Side-chain requirements of a minibinder against a cyanobacterial DUF2283 protein

The binder covers an exposed strand edge and the adjoining sheet face of a DUF2283 domain-containing protein from Cyanobacteriota, a surface of alanines and larger hydrophobic residues bordered by acidic ones. All structures and binding effects described here are inferred by computation, not observed in experiments.

Target sequence: MKTTLTSHDAYIFAAEGTPLDLISARYDAEREEIVVSFRDGKVARVLTSEFEELAGATTADYKWLDGTRAGVTCLTETIDFAVAAAWWREQAE

Starting binder sequence: NYRVEVRADPNIEIKAQGAGPTIMFLVRFKKKVSDEKIRKVAEALERVMREMREAIERGEIPVEEALEKYARELMEEILRILAQ

Predicted structure:
Amino acid sequence: MKTTLTSHDAYIFAAEGTPLDLISARYDAEREEIVVSFRDGKVARVLTSEFEELAGATTADYKWLDGTRAGVTCLTETIDFAVAAAWWREQAE
Amino acid sequence: NYRVEVRADPNIEIKAQGAGPTIMFLVRFKKKVSDEKIRKVAEALERVMREMREAIERGEIPVEEALEKYARELMEEILRILAQ
């Protein structure tokens, strides 16, 4: 099992699991879902209400949603959300 | 699904999470950190995660307990790196 790591000025995110080809993450405001896409065309859709870390998040906060090879983050002054790519893969259909 | 958060310094937050076979760590810096120190922290994180994985695979420690132990070990190492 390999560790995937993403580094930025303000954070380091490392995750272990089966290597996954996460391409993107986006917020679907109409459905209130995070939508995560993978290279094989599979997609995960999960309600934002399933994550306590996203309680109180605004549309402006979701502009900071970022899909990386390690997983999905949303990091703002008030929001501190990170969930590993393998977890999203298990939700994907 | 196990979650651990460590805040021993107001400028550093560590979150660790286990969900099924997946383990993740997030290290967040509240103030600017030099590129060299970020590189050293990334190296320490990779090392800590490898040690944790090996201990779990050998059956030495359950996942939930490992998350707490290794998140705290990582925080100590980060504080040493940032003090340089």

The third strand of the 84-residue binder pairs with the target's backbone from A10 to E16, while its first helix lies alongside. Each candidate is made from and compared with the incumbent, the best design so far. Residues belong to the binder unless assigned to the target.

1. Predicted binding to the target is reduced after E13N/T22L/R28K. In the incumbent, R28 hydrogen-bonds to the backbone of target T76 and I79 and forms a salt bridge with target D80, near E13. Lysine may not sustain this network, but the candidate has no reliable pose and its mutations cannot be separated.

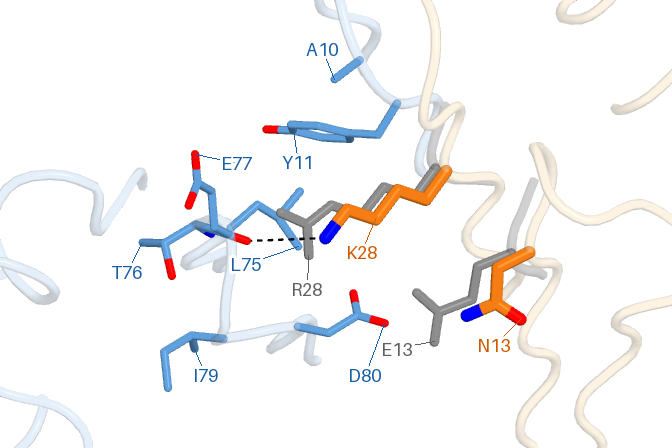
R28K and E13N near target T76, I79 and D80, with old side chains gray, new ones orange and target residues blue. The close-ups each come from a single predicted structure, whose polar contacts are dashed; only those that persist from model to model count as bonds in the text.

2. When K15E/M24E/R28F is introduced, modelled binding declines sharply. K15 and R28 both pair with target D80, while M24 rests on target F13, A15, A82 and V83. No dependable complex emerges, plausibly because both salt bridges are forfeited and a charge enters a hydrophobic patch.

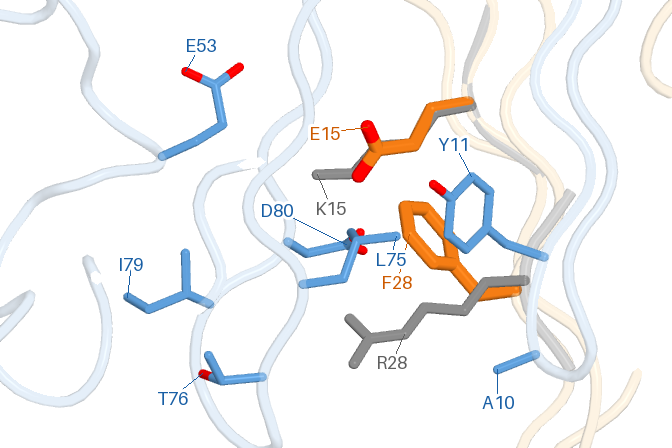
R28F and K15E, laid onto the earlier pose, near target E53, T76 and D80.

3. The F29Y variant is expected to bind far less tightly than the incumbent. F29 lies against target A10 and I12 at one end of the paired strand. The added hydroxyl may be poorly accommodated by these nonpolar neighbours, although the tyrosine's placement is uncertain.

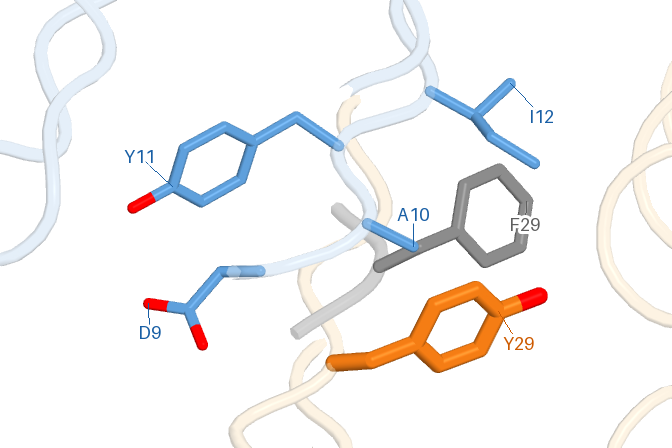
F29Y beside target D9, A10, Y11 and I12.

4. The computed affinity of R3D/I23K/L45A appears much lower. Aspartate would oppose target E53, the salt-bridge partner of R3, and alanine would shorten the reach of L45 toward target A14. I23 bonds to target E16 through its backbone, as lysine could in principle. Without a credible pose, the cause remains open.

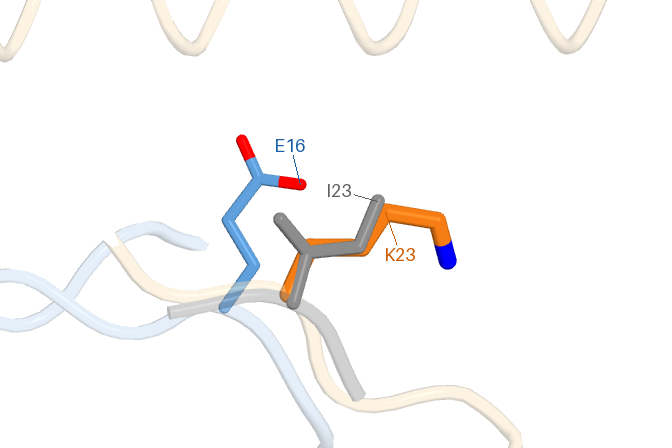
I23K, laid onto the earlier pose, beside target E16.

5. Predicted binding is greatly reduced after M24W/A42Y. M24 occupies the patch around target F13, and A42 only grazes target I12. Two large aromatic rings might hold the surfaces apart, but the resulting geometry is too uncertain to confirm this.

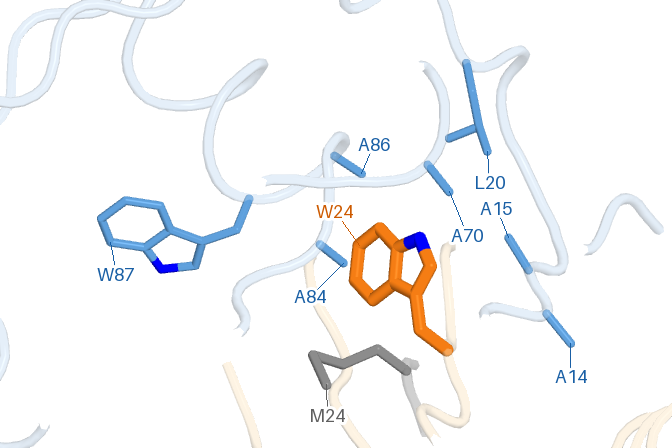
M24W near target A14, A15, A84 and W87.

6. With M24R/V27W/L45K in the incumbent, modelled binding falls steeply. Charges replace the hydrophobic groups touching target F13 and A14, and a bulky ring appears where V27 pairs with target I12. Any of these could explain why no clear binding mode is found.

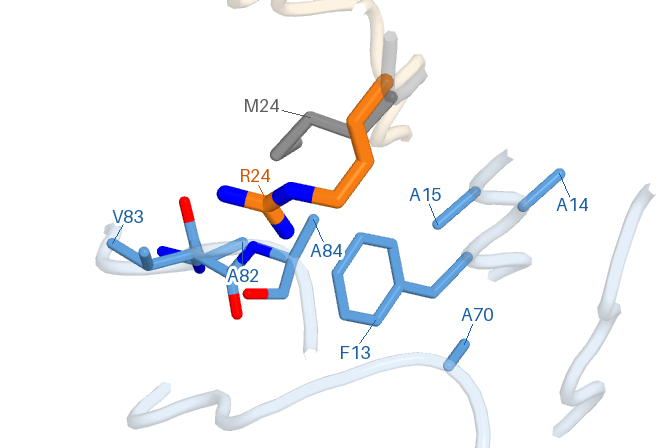
M24R, laid onto the earlier pose, near target F13, A15 and A82.

7. The L26M variant is predicted to bind much more weakly. L26 nestles against target Y11, F13 and L75, whereas the methionine variant cannot be placed reliably. Since both residues are hydrophobic, leucine's branched shape probably matters.

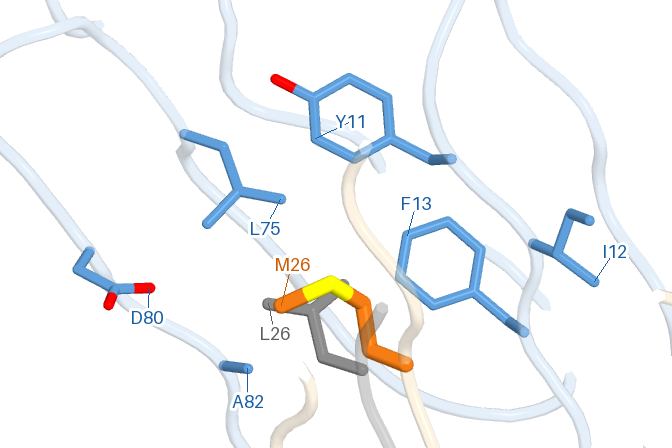
L26M among target Y11, F13 and L75.

8. The computed affinity of F29L appears higher than the incumbent's. Leucine keeps the backbone hydrogen bond to target A10 and the packing against target I12, while I38 takes over packing on target A10. V27 gains contact with target I12, although R28 loses its bonds to target T76 and D80. The smaller side chain may let its neighbours settle closer. This candidate becomes the incumbent.

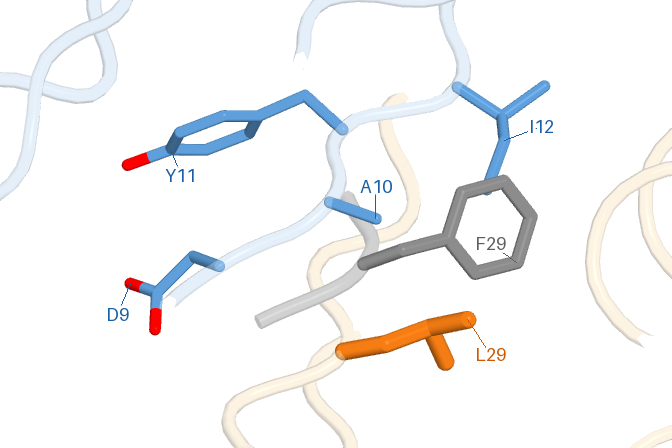
F29L beside target D9, A10, Y11 and I12.

9. Predicted binding is strongly reduced after E13S. Serine removes a negative charge near target D80 and scarcely reaches that residue. However, E5 now approaches the same aspartate, and M24, L26 and V27 lose packing against target A15, D80 and I12, respectively. This wider shift may outweigh any relief of repulsion.

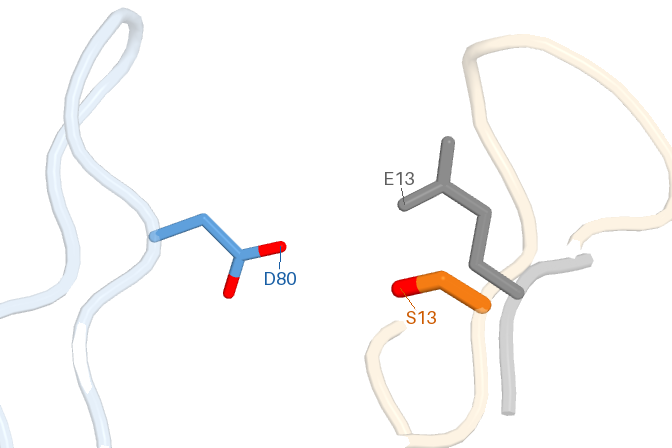
E13S beside target D80.

10. When M24I/E46D is introduced, modelled binding improves. Isoleucine retains the methionine's partners and adds target A84, while position 46 still only brushes target M1. Q17, A19 and P21 gain contacts with target A84, W87 and T18, respectively. The broader footprint may explain the gain, though neither mutation is tested alone. Both join F29L in the incumbent.

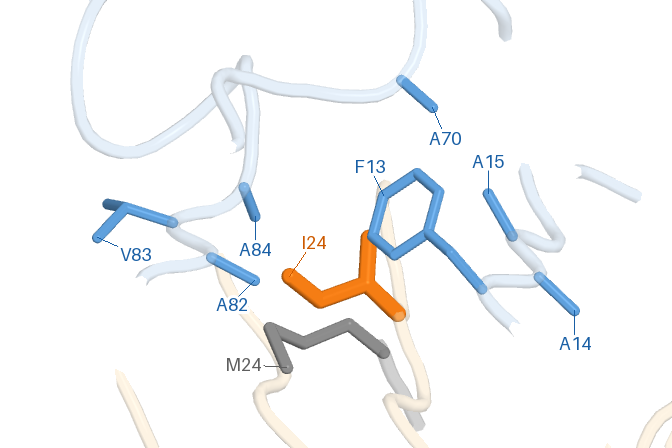
M24I against target F13, A15, A82, V83 and A84.

11. The L26I/M49I variant is expected to bind far less tightly. L26 sits against target Y11, F13 and L75, and M49 stretches across target A14 to E16. Isoleucine branches closer to the backbone and could fit poorly at either site, but no trustworthy pose shows which.

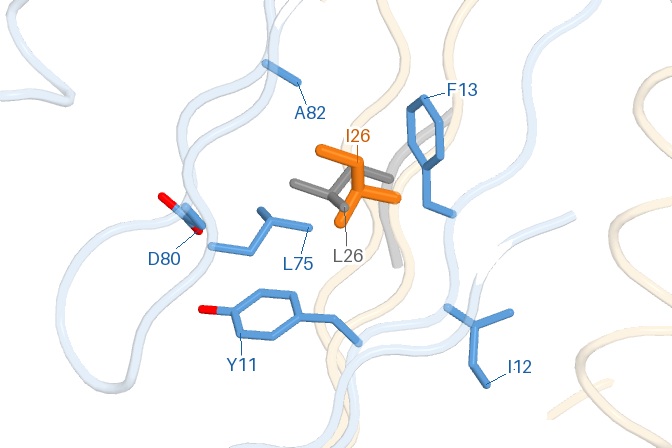
L26I among target Y11, F13, L75 and A82.

12. For R28K/M49W, computed affinity seems much lower, and the complex is poorly defined. In this incumbent, R28 forms salt bridges with target D9 and D80 and hydrogen bonds with target Y11 and the backbone of target E77. Lysine offers fewer hydrogen-bonding directions, while tryptophan may crowd the target strand beneath M49.

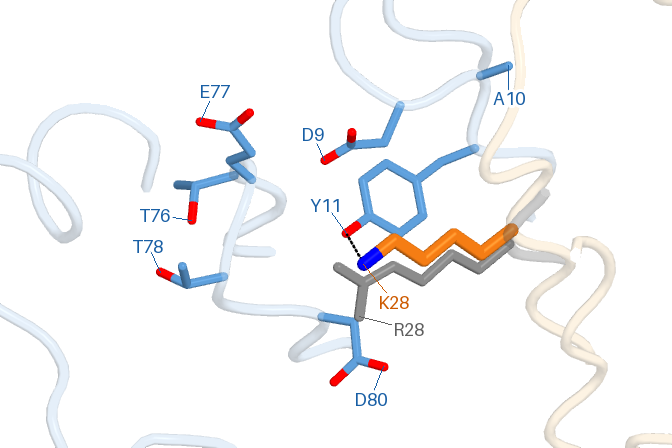
R28K near target D9, Y11, E77 and D80.

13. Predicted binding is greatly reduced after P21A/T22I. P21 makes a backbone hydrogen bond with target T18, and T22 touches target A84. Losing proline's rigidity or enlarging its neighbour may disturb the entry to the third strand, although the new contacts cannot be established.

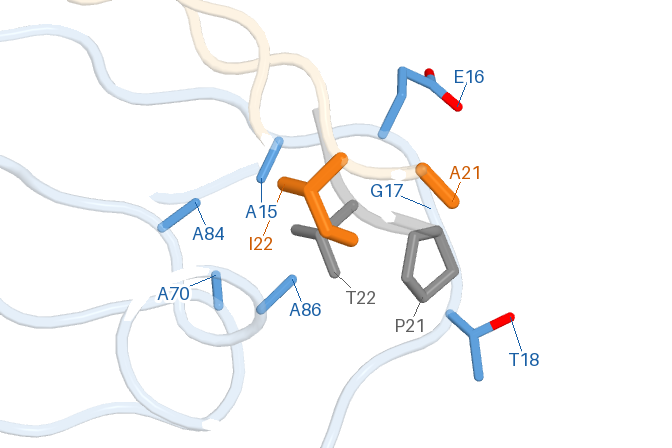
T22I and P21A near target E16, T18, A84 and A86.

14. When L26I/R28F/I61V is introduced, modelled binding declines severely, leaving no convincing pose. Phenylalanine cannot reproduce the polar bonds of R28, and isoleucine again alters the shape presented to target Y11 and F13. I61, in a loop, has no persistent target contact, so its contribution is unexplained.

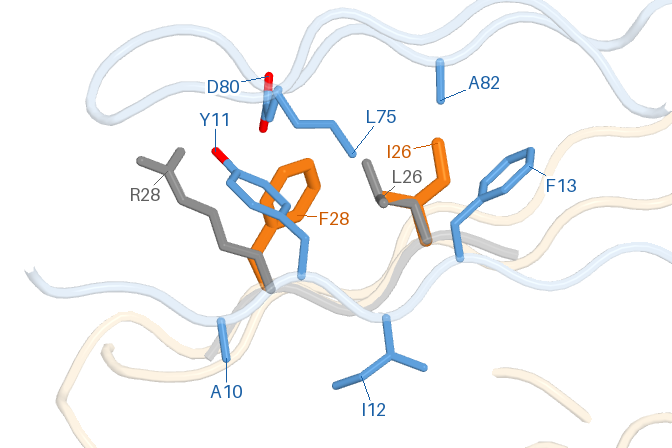
R28F and L26I, laid onto the earlier pose, near target Y11, F13, L75 and D80.

15. The T22G/I24M/D46E variant is predicted to bind more tightly. Positions 24 and 46 regain their starting residues, and neither G22 nor M24 packs against target A84. The contacts gained by Q17, A19 and P21 in candidate 10 disappear, but P21 now rests on target E90, and R28 on target D9. Glycine may allow the adjacent loop to reseat. This candidate becomes the incumbent.

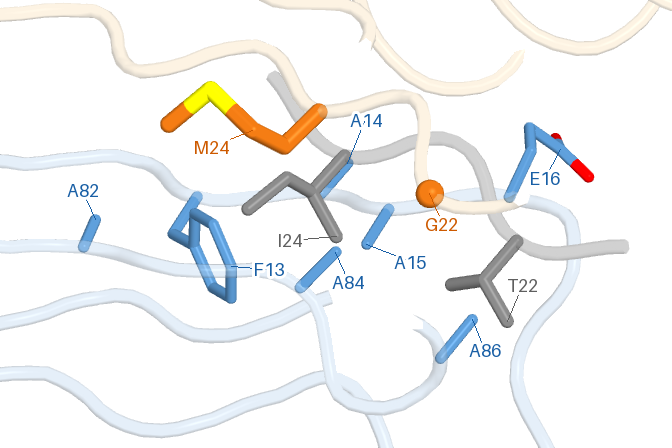
I24M and T22G near target F13, A15, E16, A82 and A84.

16. The computed affinity of L29I/L45S/R50A appears far lower. I29 keeps its backbone hydrogen bond but loses leucine's packing on target A10 and I12. Serine gives up the close contacts of L45 with target M1, I12 and A14. R50 only skims target E16 to begin with, but the salt bridge from R53 to that residue also breaks. Lost hydrophobic packing is a likely contributor, and the incumbent stands.

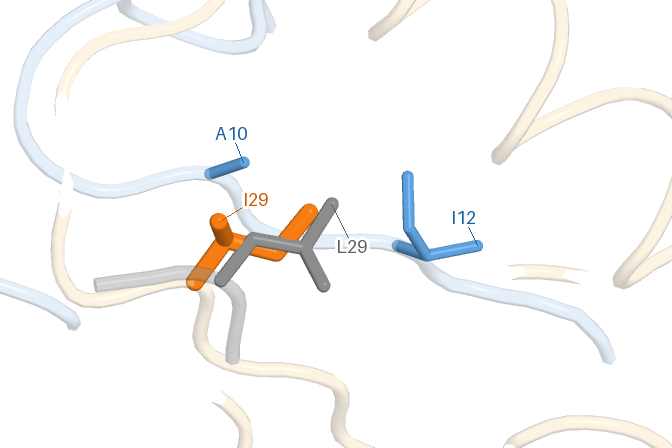
L29I beside target A10 and I12.

The best design is candidate 15, which carries T22G/F29L and is predicted to bind far better than the start, with a confidently modelled interface. F29L is tested alone, and T22G is supported because it is the only difference from the lower-ranked candidate 8.

Final binder sequence: NYRVEVRADPNIEIKAQGAGPGIMFLVRLKKKVSDEKIRKVAEALERVMREMREAIERGEIPVEEALEKYARELMEEILRILAQ

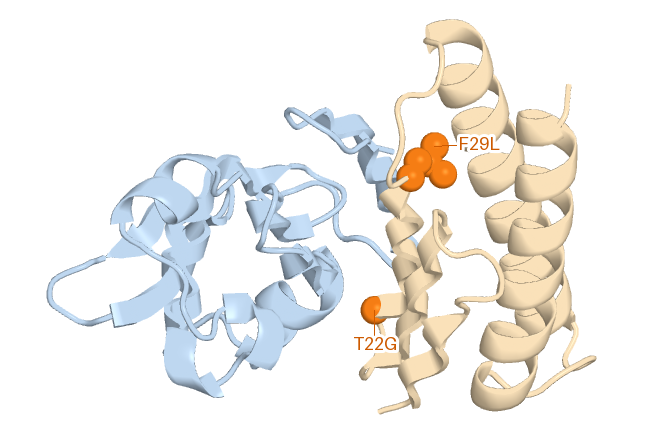
The final complex, with the target pale blue, the binder pale orange and side chains that differ from the start as orange spheres.

The predictions favor a binder whose positions 23, 25, 27 and 29 pair with the backbone of target E16, A14, I12 and A10, flanked by hydrophobic side chains of moderate size. These are leucine at 26 and 29, methionine or isoleucine at 24, and L45 and M49 from the helix. Glycine is preferred at 22, following P21. Around this core, R3, K15, R28 and R53 meet target E53, D80, D9 and E16, respectively, although their individual contributions are not isolated.

The predictions disfavor tyrosine at 29, methionine at 26 and serine at 13, even though the last removes an apparent repulsion. On the weaker evidence of combined mutations, they also argue against placing charges or bulky rings in the hydrophobic patch, shortening L45, using isoleucine at 26 or 29, and replacing R28.